How does a small protein cover a helical face of leucine, alanine and valine while also accommodating the histidines and charged side chains around it? That is the problem posed by this site on a PTS EIIA type-2 domain-containing protein from Marispirochaeta.

Target sequence: MEDSAMDYHHLLPPSSVLVPLRAETKQEAFDELFAGISMLRTLDRIHGLKEAVLRRELEGNTGIGHGVAMAHGKLQSLTDIFLCLGISMHGIEYGSYDGEPVRLLFVAANPPSMQGVYLHMLAVLSRYLHLAAFRERIINSEGHIARVLLHGALDTIGSGYAISA

Starting binder, 90 residues: MREYNFTLAKKARLRVRGRDFAVYIYKVTEVGDDDPEPLPLIIAIVPDDSDSDDIDDVFDKVLIAVEGDKDMSPDDAEAEAREVLEDYFR

The predicted pose of the binder on its target:
């Protein structure tokens, strides 16, 4: 039997949520996240993640609407998918297509072989993050509570087809 | 957990609020062929006029991803994509 890379138990590990994210601009937010979350510092030091995320952002804004963004980097050297979150109480000037400041800034990282896992993760998270009540619960949460709520949403990725029923 | 394959079932272009989007609708299948129930479609919405069908390019550029209802057809998924985009812009 093989546990595939689609096993999402490793996403948003302890200390992967920065609250509060104090940045006012997109560049400041990436600087703050990569300084403040040890996993991002490590992924950047070993694999160059920050540059990959910034380069991807130049190719097109990663705001997914309603104050949420999914910044991400694709790196051949990674062997797993990673996810972190910064929570801004006041909003970041991010340039999202809907014109809203970003309050939930995710940073994801994956190897090319896991692009399907990334897309599925994005789809499930987007469904929940589309709900204003869910966004507000996350925004008003301490980091460990935000992780619990988001792991609940991500559990539906782990069962795949059960979330449609 | 299981691995999944994405197979393009439909591609469409939508114009919403004066902006162009490409919509890619994928059938999702599990690796191995012993699951008798259909899996939900994945609707991937990419901004701009890019027309690359390379799945890696599409997945890199996705702005909005949505899981369809379990029995949703590709045509119904296209209609859902329009509603999702309209909600995104309010």
């Amino acid at each position: 039997m093989e546990d595939s890379a689609m096993d999402y138990h490793h996403l948003l590990p302890p200390s992967s949520v920065l609250v509060p994210l104090r940045a006012e601009t997109k560049q400041e937010a990436f600087d703050e996240l990569f300084a403040g979350i040890s996993m991002l510092r490590t992924l950047d030091r070993i694999h160059g993640l920050k540059e990959a995320v910034l380069r991807r952002e130049l190719e097109g804004n990663t705001g997914i609407g309603h104050g949420v963004a999914m910044a991400h980097g694709k790196l051949q050297s990674l062997t797993d998918i990673f996810l972190c979150l910064g929570i801004s109480m006041h909003g970041i000037e991010y340039g999202s297509y809907d014109g809203e400041p970003v309050r939930l800034l995710f940073v994801a990282a994956n190897p090319p072989s896991m692009q399907g896992v990334y897309l599925h993760m994005l789809a499930v998270l987007s469904r929940y993050l589309h709900l204003a009540a869910f966004r507000e619960r996350i925004i008003n949460s301490e980091g460990h509570i935000a992780r619990v709520l988001l792991h609940g949403a991500l559990d539906t990725i782990g069962s795949g087809y059960a979330i449609s029923a | 957990m299981r691995e999944y394959n994405f197979t393009l079932a439909k591609k469409a272009r939508l114009r919403v609020r004066g902006r162009d989007f490409a919509v890619y609708i994928y059938k999702v299948t599990e690796v191995g062929d012993d699951d008798p129930e259909p899996l939900p479609l994945i609707i991937a919405i990419v901004p701009d006029d890019s027309d690359s069908d390379d799945i890696d390019d599409v997945f890199d550029k996705v702005l909005i991803a949505v899981e369809g209802d379990k029995d949703m057809s590709p045509d119904d998924a296209e209609a859902e994509a329009r509603e999702v985009l309209e909600d995104y812009f309010r």

All structures and binding effects here come from computation, not experiment. Each mutant is built on the running best and compared with it, and its swaps carry forward only if it takes over. Target residues are marked as such; all others are the binder's.

Q: Asp60 forms a salt bridge with target Lys74 and hydrogen bonds with target Arg56, His72 and Gln115, while Leu63 rests on target Tyr97. What does Asp60Ala/Leu63Ile do?

A: It is predicted to bind far worse. No reliable placement emerges; losing the carboxylate may contribute, but the swaps cannot be separated.

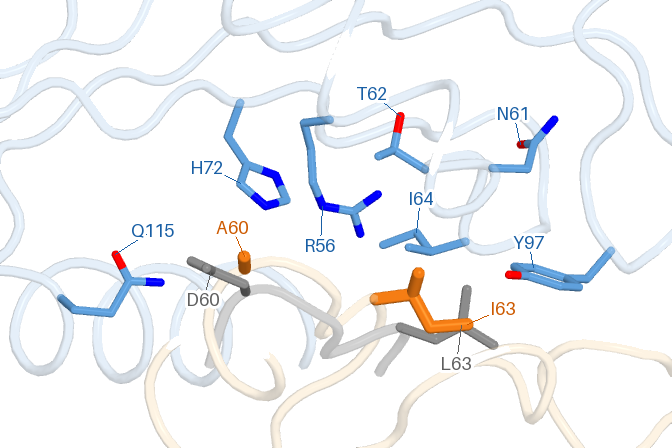
Asp60Ala/Leu63Ile near target Arg56, His72, Tyr97 and Gln115, with old side chains gray, new ones orange and target residues blue. Throughout, dashed lines are the polar contacts of just the one model drawn; the text goes by what most predictions agree on, which may be fewer bonds.

Q: Pro40 lies against target Tyr161, and Ile42 against target Leu119 and His120. How does Pro40Leu/Ile42Gln fare?

A: The modelled interface deteriorates. The binder shifts, Leu40 only grazes the tyrosine, and Gln42 keeps just the leucine. A polar amide probably suits this greasy patch poorly.

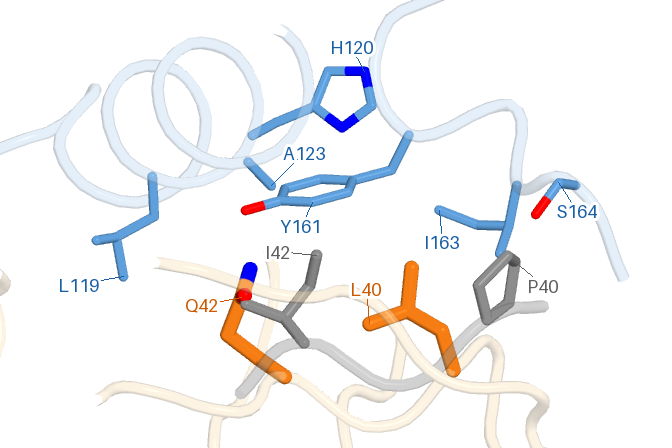
Pro40Leu/Ile42Gln beside target Leu119, His120 and Tyr161.

Q: In Glu3Arg/Leu39Arg/Lys70His/Tyr88Trp, only Tyr88 starts with steady contacts, hydrogen-bonding to target Gly63 and touching target Ile64, Gly65, Tyr97 and Asp98. What happens?

A: These swaps are predicted to impair binding. Trp88 lies against target Ile64, His66, Leu129 and His130, and Asp60 trades target Lys74 for Arg56. The larger ring may drive this shift.

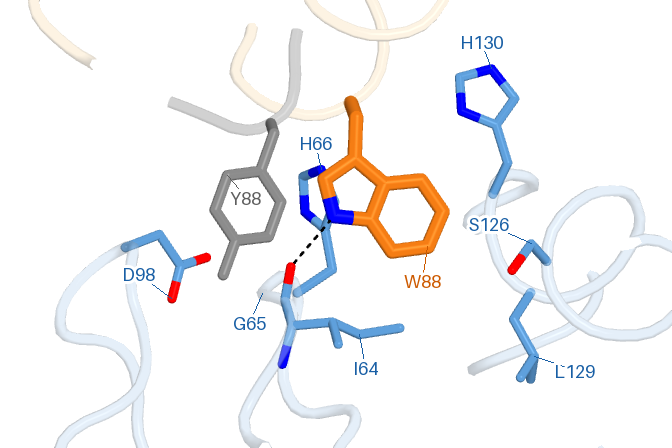
Tyr88Trp among target Ile64, His66, Leu129 and His130.

Q: Phe6 covers target Gly116 and Leu119, and Gly68 brushes target Arg127. What follows from Phe6Gln/Gly68Tyr?

A: Predicted binding diminishes sharply, and the binder finds no convincing position. Either the lost ring at 6 or the added bulk at 68 could be responsible.

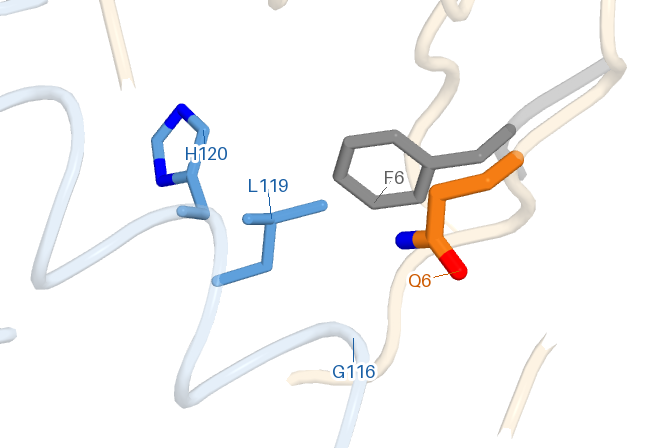
Phe6Gln with target Gly116, Leu119 and His120.

Q: Glu3Ala/Phe6Tyr/Glu30Lys/Asp56Asn changes that same ring, two glutamates without steady contacts, and an aspartate grazing target Lys74 and Gln115. What is the result?

A: This mutant is predicted to bind better and becomes the running best. In a shifted pose, Tyr6 keeps the ring's contacts and hydrogen-bonds to the backbone of target Gly116 and His120, while Tyr4 meets that histidine. The other new residues touch only lightly, so the hydroxyl is a plausible, unproven contributor.

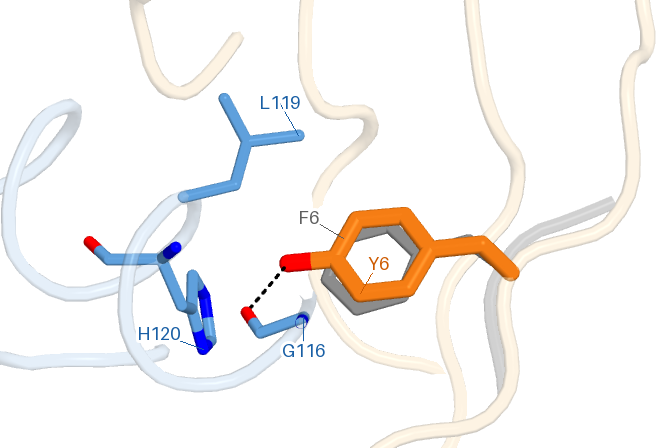
Phe6Tyr with target Gly116, Leu119 and His120.

Q: Leu39 skims target His120 and Gly158, and Ala65 sits against target Leu122 and Ala123. What about Leu39Glu/Ala65Ile?

A: The modelled interface deteriorates severely, leaving no dependable pose. Isoleucine may crowd the target helix, though the new charge could also matter.

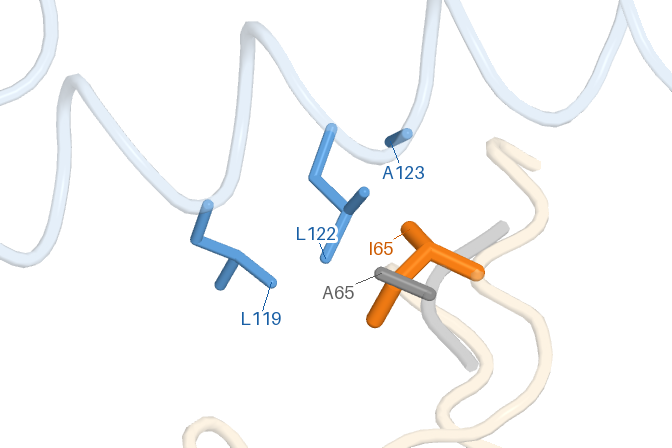
Ala65Ile facing target Leu119, Leu122 and Ala123.

Q: Lys61 and Asp69 just reach target Arg56 and Gly160, respectively. Does Lys61Gln/Asp69Pro matter?

A: Predicted binding is about the same, so the running best stays. Gln61 still grazes the arginine and Pro69 brushes target Tyr161, suggesting that both positions are peripheral.

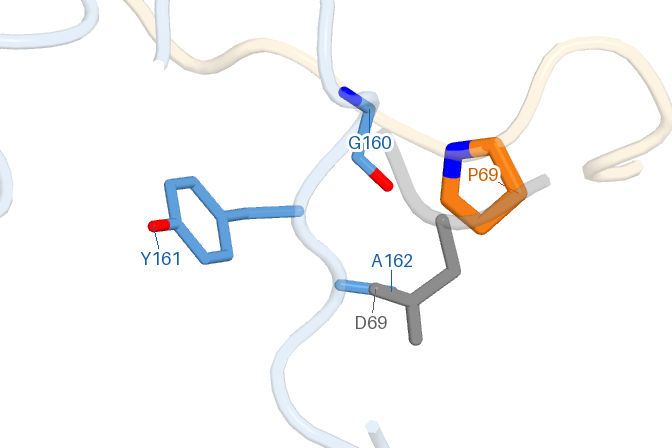
Asp69Pro near target Gly160 and Tyr161, with the old binder laid onto the new pose.

Q: Pro38 has no lasting target contact, and Gly68 now skims target Gly160. What does Pro38Val/Gly68Ala bring?

A: The pair is predicted to boost binding and is carried forward. Neither new residue steadily touches the target, so local contacts do not explain the gain. Elsewhere, Arg19 and Pro47 reach target Tyr97 and Asp60 pairs with target Arg56, perhaps through a backbone adjustment.

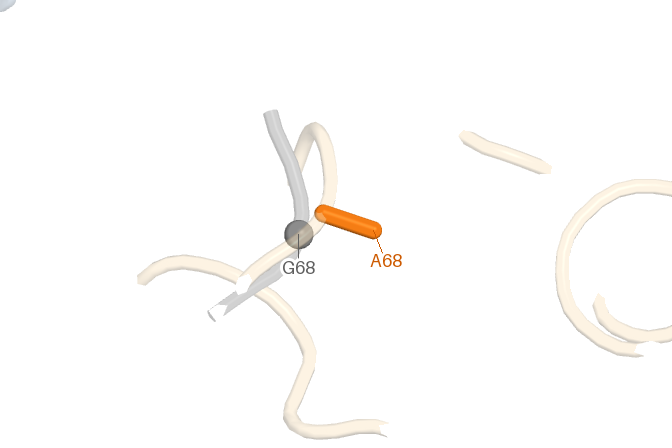
Gly68Ala, with no target residue near enough to draw.

Q: Met1 touches target Met6; Phe59, target Gln115, Gly116 and Leu119; Ala65, target Leu122, Ala123 and Ser126; and Tyr88, target Ile64. How does Met1Gly/Phe59Ala/Ala65Ile/Tyr88Leu compare?

A: It is predicted to bind worse. Gly1 loses contact, Ala59 gives up target Gly116, and Leu88 meets target Asp98. Ile65 reaches target Leu119 as Ile42 and Val62 lose it, hinting that bulk at 65 displaces neighbours.

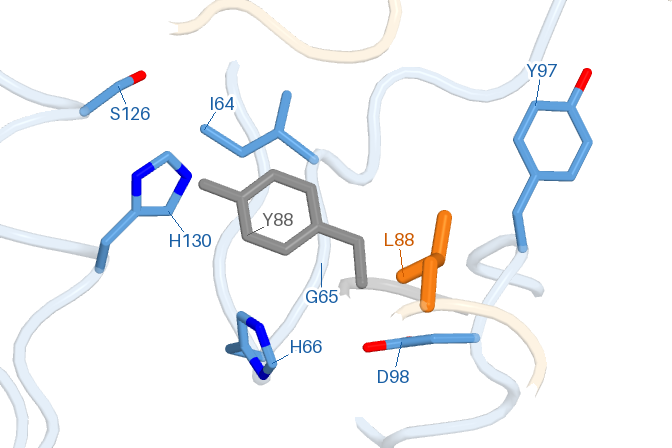
Tyr88Leu among target Ile64, Tyr97 and Asp98.

Q: Ala65Ser/Tyr88Asn puts small polar groups where alanine meets target Leu122 and Ala123 and tyrosine meets target Ile64. What is the effect?

A: The swaps are predicted to impair binding greatly. Ser65 and Asn88 hydrogen-bond to the target backbone at Leu119 and Ile64, respectively, but Asp60 loses its salt bridge. The new bonds may not repay the cost of stripping water from polar groups.

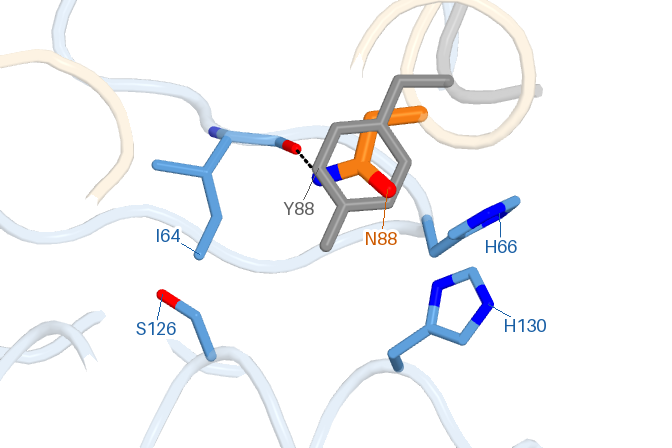
Tyr88Asn near target Ile64 and His66.

Q: Asp33 makes no steady contact, while Asp87 brushes target His66 and His130. How does Asp33Tyr/Asp87Glu do?

A: The modelled interface deteriorates. Tyr33 finds no partner and Glu87 grazes only target His66. Ala65 loses its backbone bond to target Ser126 and Phe89 leaves target Asp98, though the link to either swap is unclear.

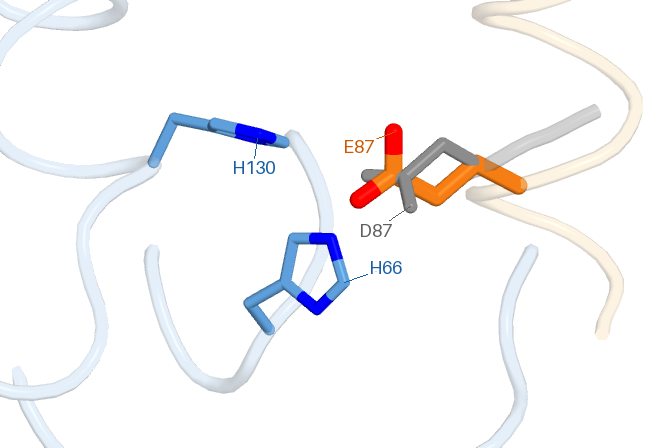
Asp87Glu beside target His66 and His130.

Q: Glu67 forms a salt bridge with target Arg127, whereas Asp54 lacks a steady partner. What comes of Asp54Thr/Glu67Ala?

A: This pair is predicted to diminish binding. Ala67 touches target Ala123 but cannot pair with arginine, and Asp60 also loses its bridge. The missing charge pairs are a likely cause.

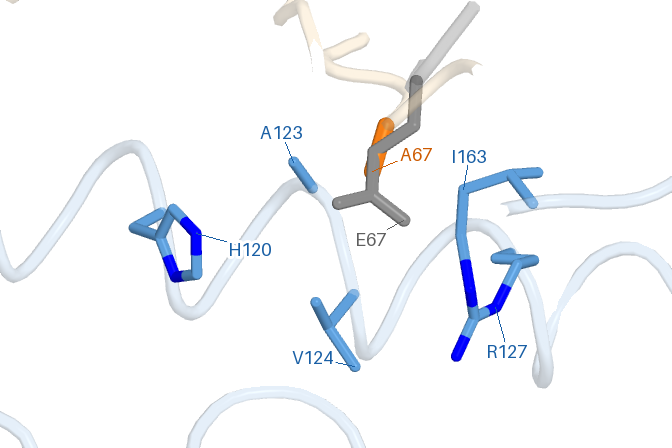
Glu67Ala near target Ala123, Val124 and Arg127.

Q: Tyr4 lies on target Val117 and His120, and Ala65, Glu67 and Tyr88 engage target Leu122, Arg127 and Ile64, respectively. What does Tyr4Phe/Ala65Val/Glu67Ala/Tyr88Leu give?

A: The mutant is predicted to bind worse. The binder shifts, Asp69 takes over the bridge to target Arg127, and Val65 gains target Leu119 as Ile42 loses it. This echoes Ile65 and again suggests crowding, without isolating it.

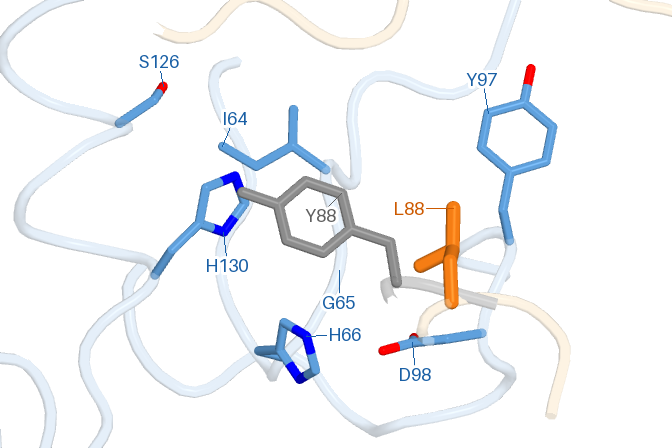
Tyr88Leu with target Ile64, Tyr97 and Asp98.

Q: Tyr4 rests on target Val117 and His120. Asp60 now pairs with target Arg56, has backbone hydrogen bonds with target Arg56 and His72, and sits near the like charge of target Glu59. How does Tyr4Met/Asp60Ala fare?

A: It is predicted to impair binding. Met4 keeps the tyrosine's partners and adds target Met6, but Ala60 retains only the backbone bond to target Arg56. The lost carboxylate seems the likelier cause.

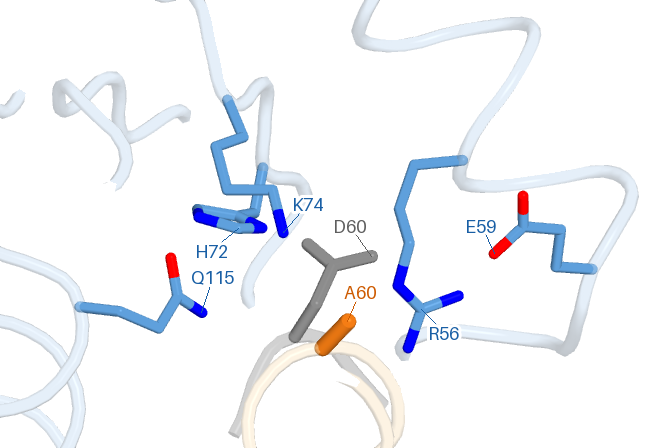
Asp60Ala among target Arg56, Glu59, His72 and Lys74.

Q: What about Tyr4Phe/Tyr88Leu, replacing the tyrosines on target Val117 and His120 and on target Ile64?

A: Predicted binding is essentially unchanged, and neither swap is kept. Phe4 holds the same contacts, while Leu88 moves to target Asp98. The predicted loss with Tyr4Phe/Ala65Val/Glu67Ala/Tyr88Leu therefore probably involves Ala65Val, Glu67Ala or both.

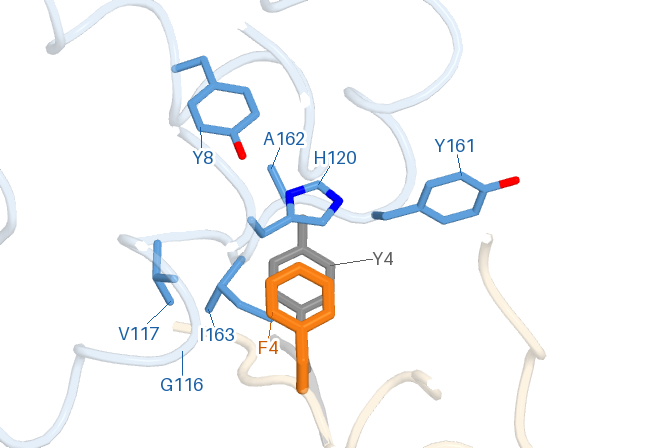
Tyr4Phe beside target Val117 and His120.

Q: With Asp60 bridging to target Arg56 and Leu63 on target Tyr97, what does Asp60Ser/Leu63Phe do?

A: The modelled interface deteriorates greatly. Ser60 keeps the backbone bonds but not the bridge, Phe63 adds target Ile64, and Tyr6 slips off target Leu119. Lost charge and added bulk may both contribute.

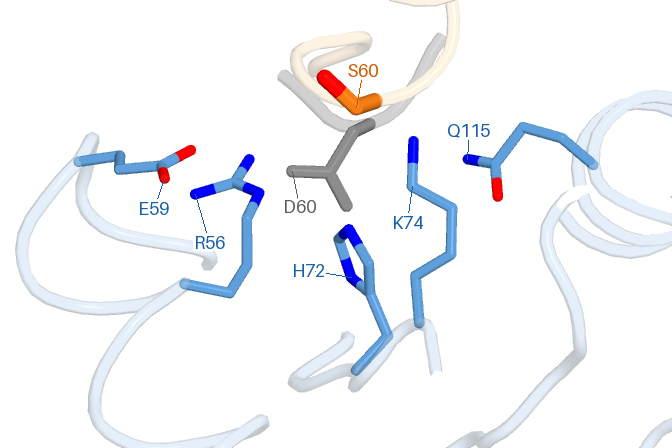
Asp60Ser among target Arg56, Glu59 and His72.

Q: Tyr4 covers target Val117 and His120, and Phe59 covers target Gln115, Gly116 and Leu119. What happens with Tyr4Leu/Phe59Ala?

A: The swaps are predicted to improve binding and join the running best. Leu4 touches target Met6 and His120, and Ala59 only target Gln115. The binder shifts, bringing Ala44 onto target Leu119 and Glu67 onto target Val124, so smaller side chains may let its strands settle closer.

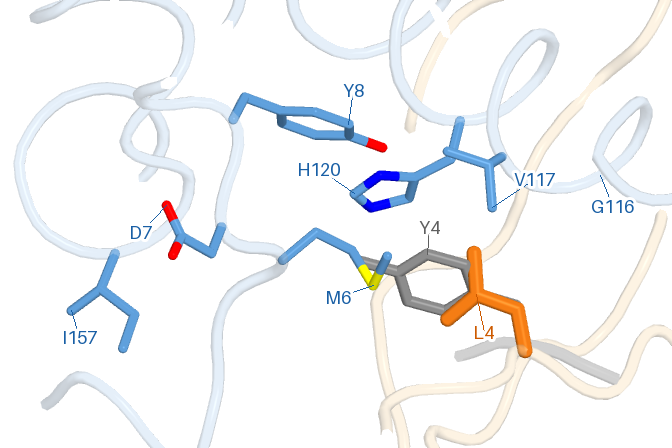
Tyr4Leu near target Met6, Val117 and His120.

Q: Leu4 meets target Met6 and His120, and Ile42 spans target Leu119, His120 and Ala123. How does Leu4Tyr/Ile42Gln compare?

A: It is predicted to bind far worse. Tyr4 keeps only target Met6, and Gln42 only target Leu119, which Tyr6 and Ala44 both lose. Both mutants carrying Gln42 suffer, suggesting that this position needs a nonpolar side chain.

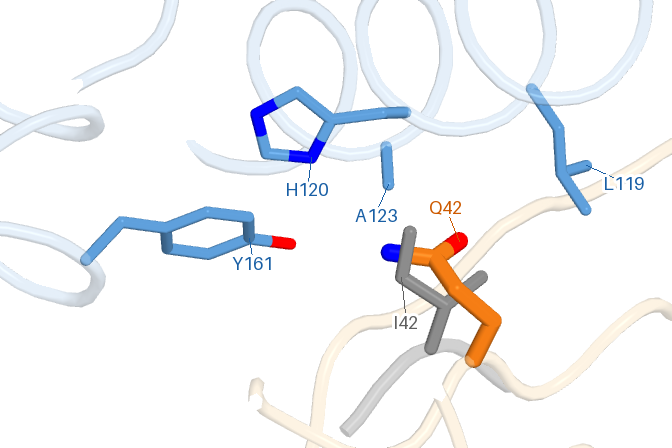
Ile42Gln facing target Leu119, His120 and Ala123.

The overall best carries Glu3Ala/Tyr4Leu/Phe6Tyr/Glu30Lys/Pro38Val/Asp56Asn/Phe59Ala/Gly68Ala. It is predicted to bind far better than the start, with a confidently modelled interface.

Final sequence: MRALNYTLAKKARLRVRGRDFAVYIYKVTKVGDDDPEVLPLIIAIVPDDSDSDDINDVADKVLIAVEADKDMSPDDAEAEAREVLEDYFR

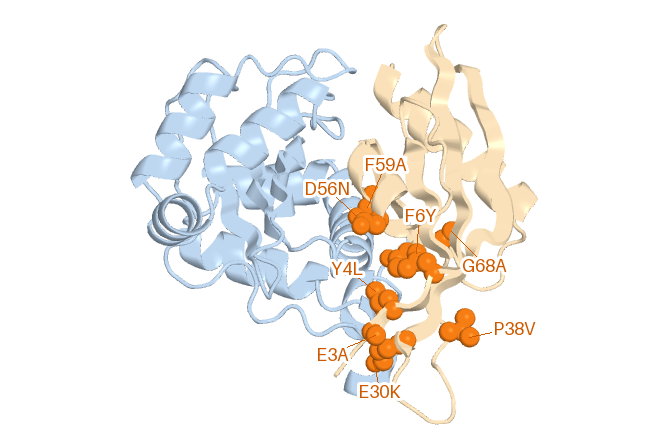
The final complex, with target pale blue, binder pale orange and changed side chains as orange spheres.

The predictions favor nonpolar cover for target Leu119, Leu122 and Ala123, supplied by Ile42, Ala44, Ile55, Val62 and a small Ala65. Beside these, Tyr6 offers both a ring and hydrogen bonds to the target backbone. Acids are favored at 60, facing target Lys74 or Arg56, and at 67, facing target Arg127. Leu63 and Phe89 cover target Tyr97, and Tyr88 lies on target Ile64, although leucine appears tolerated at 88. Leu4 with Ala59, and Val38 with Ala68, are supported only as pairs.

Since every swap came with others, the warnings are inferences: the predictions disfavor glutamine at 6 or 42, branched or polar residues at 65, tryptophan or asparagine at 88, and removing the acid at 60 or 67.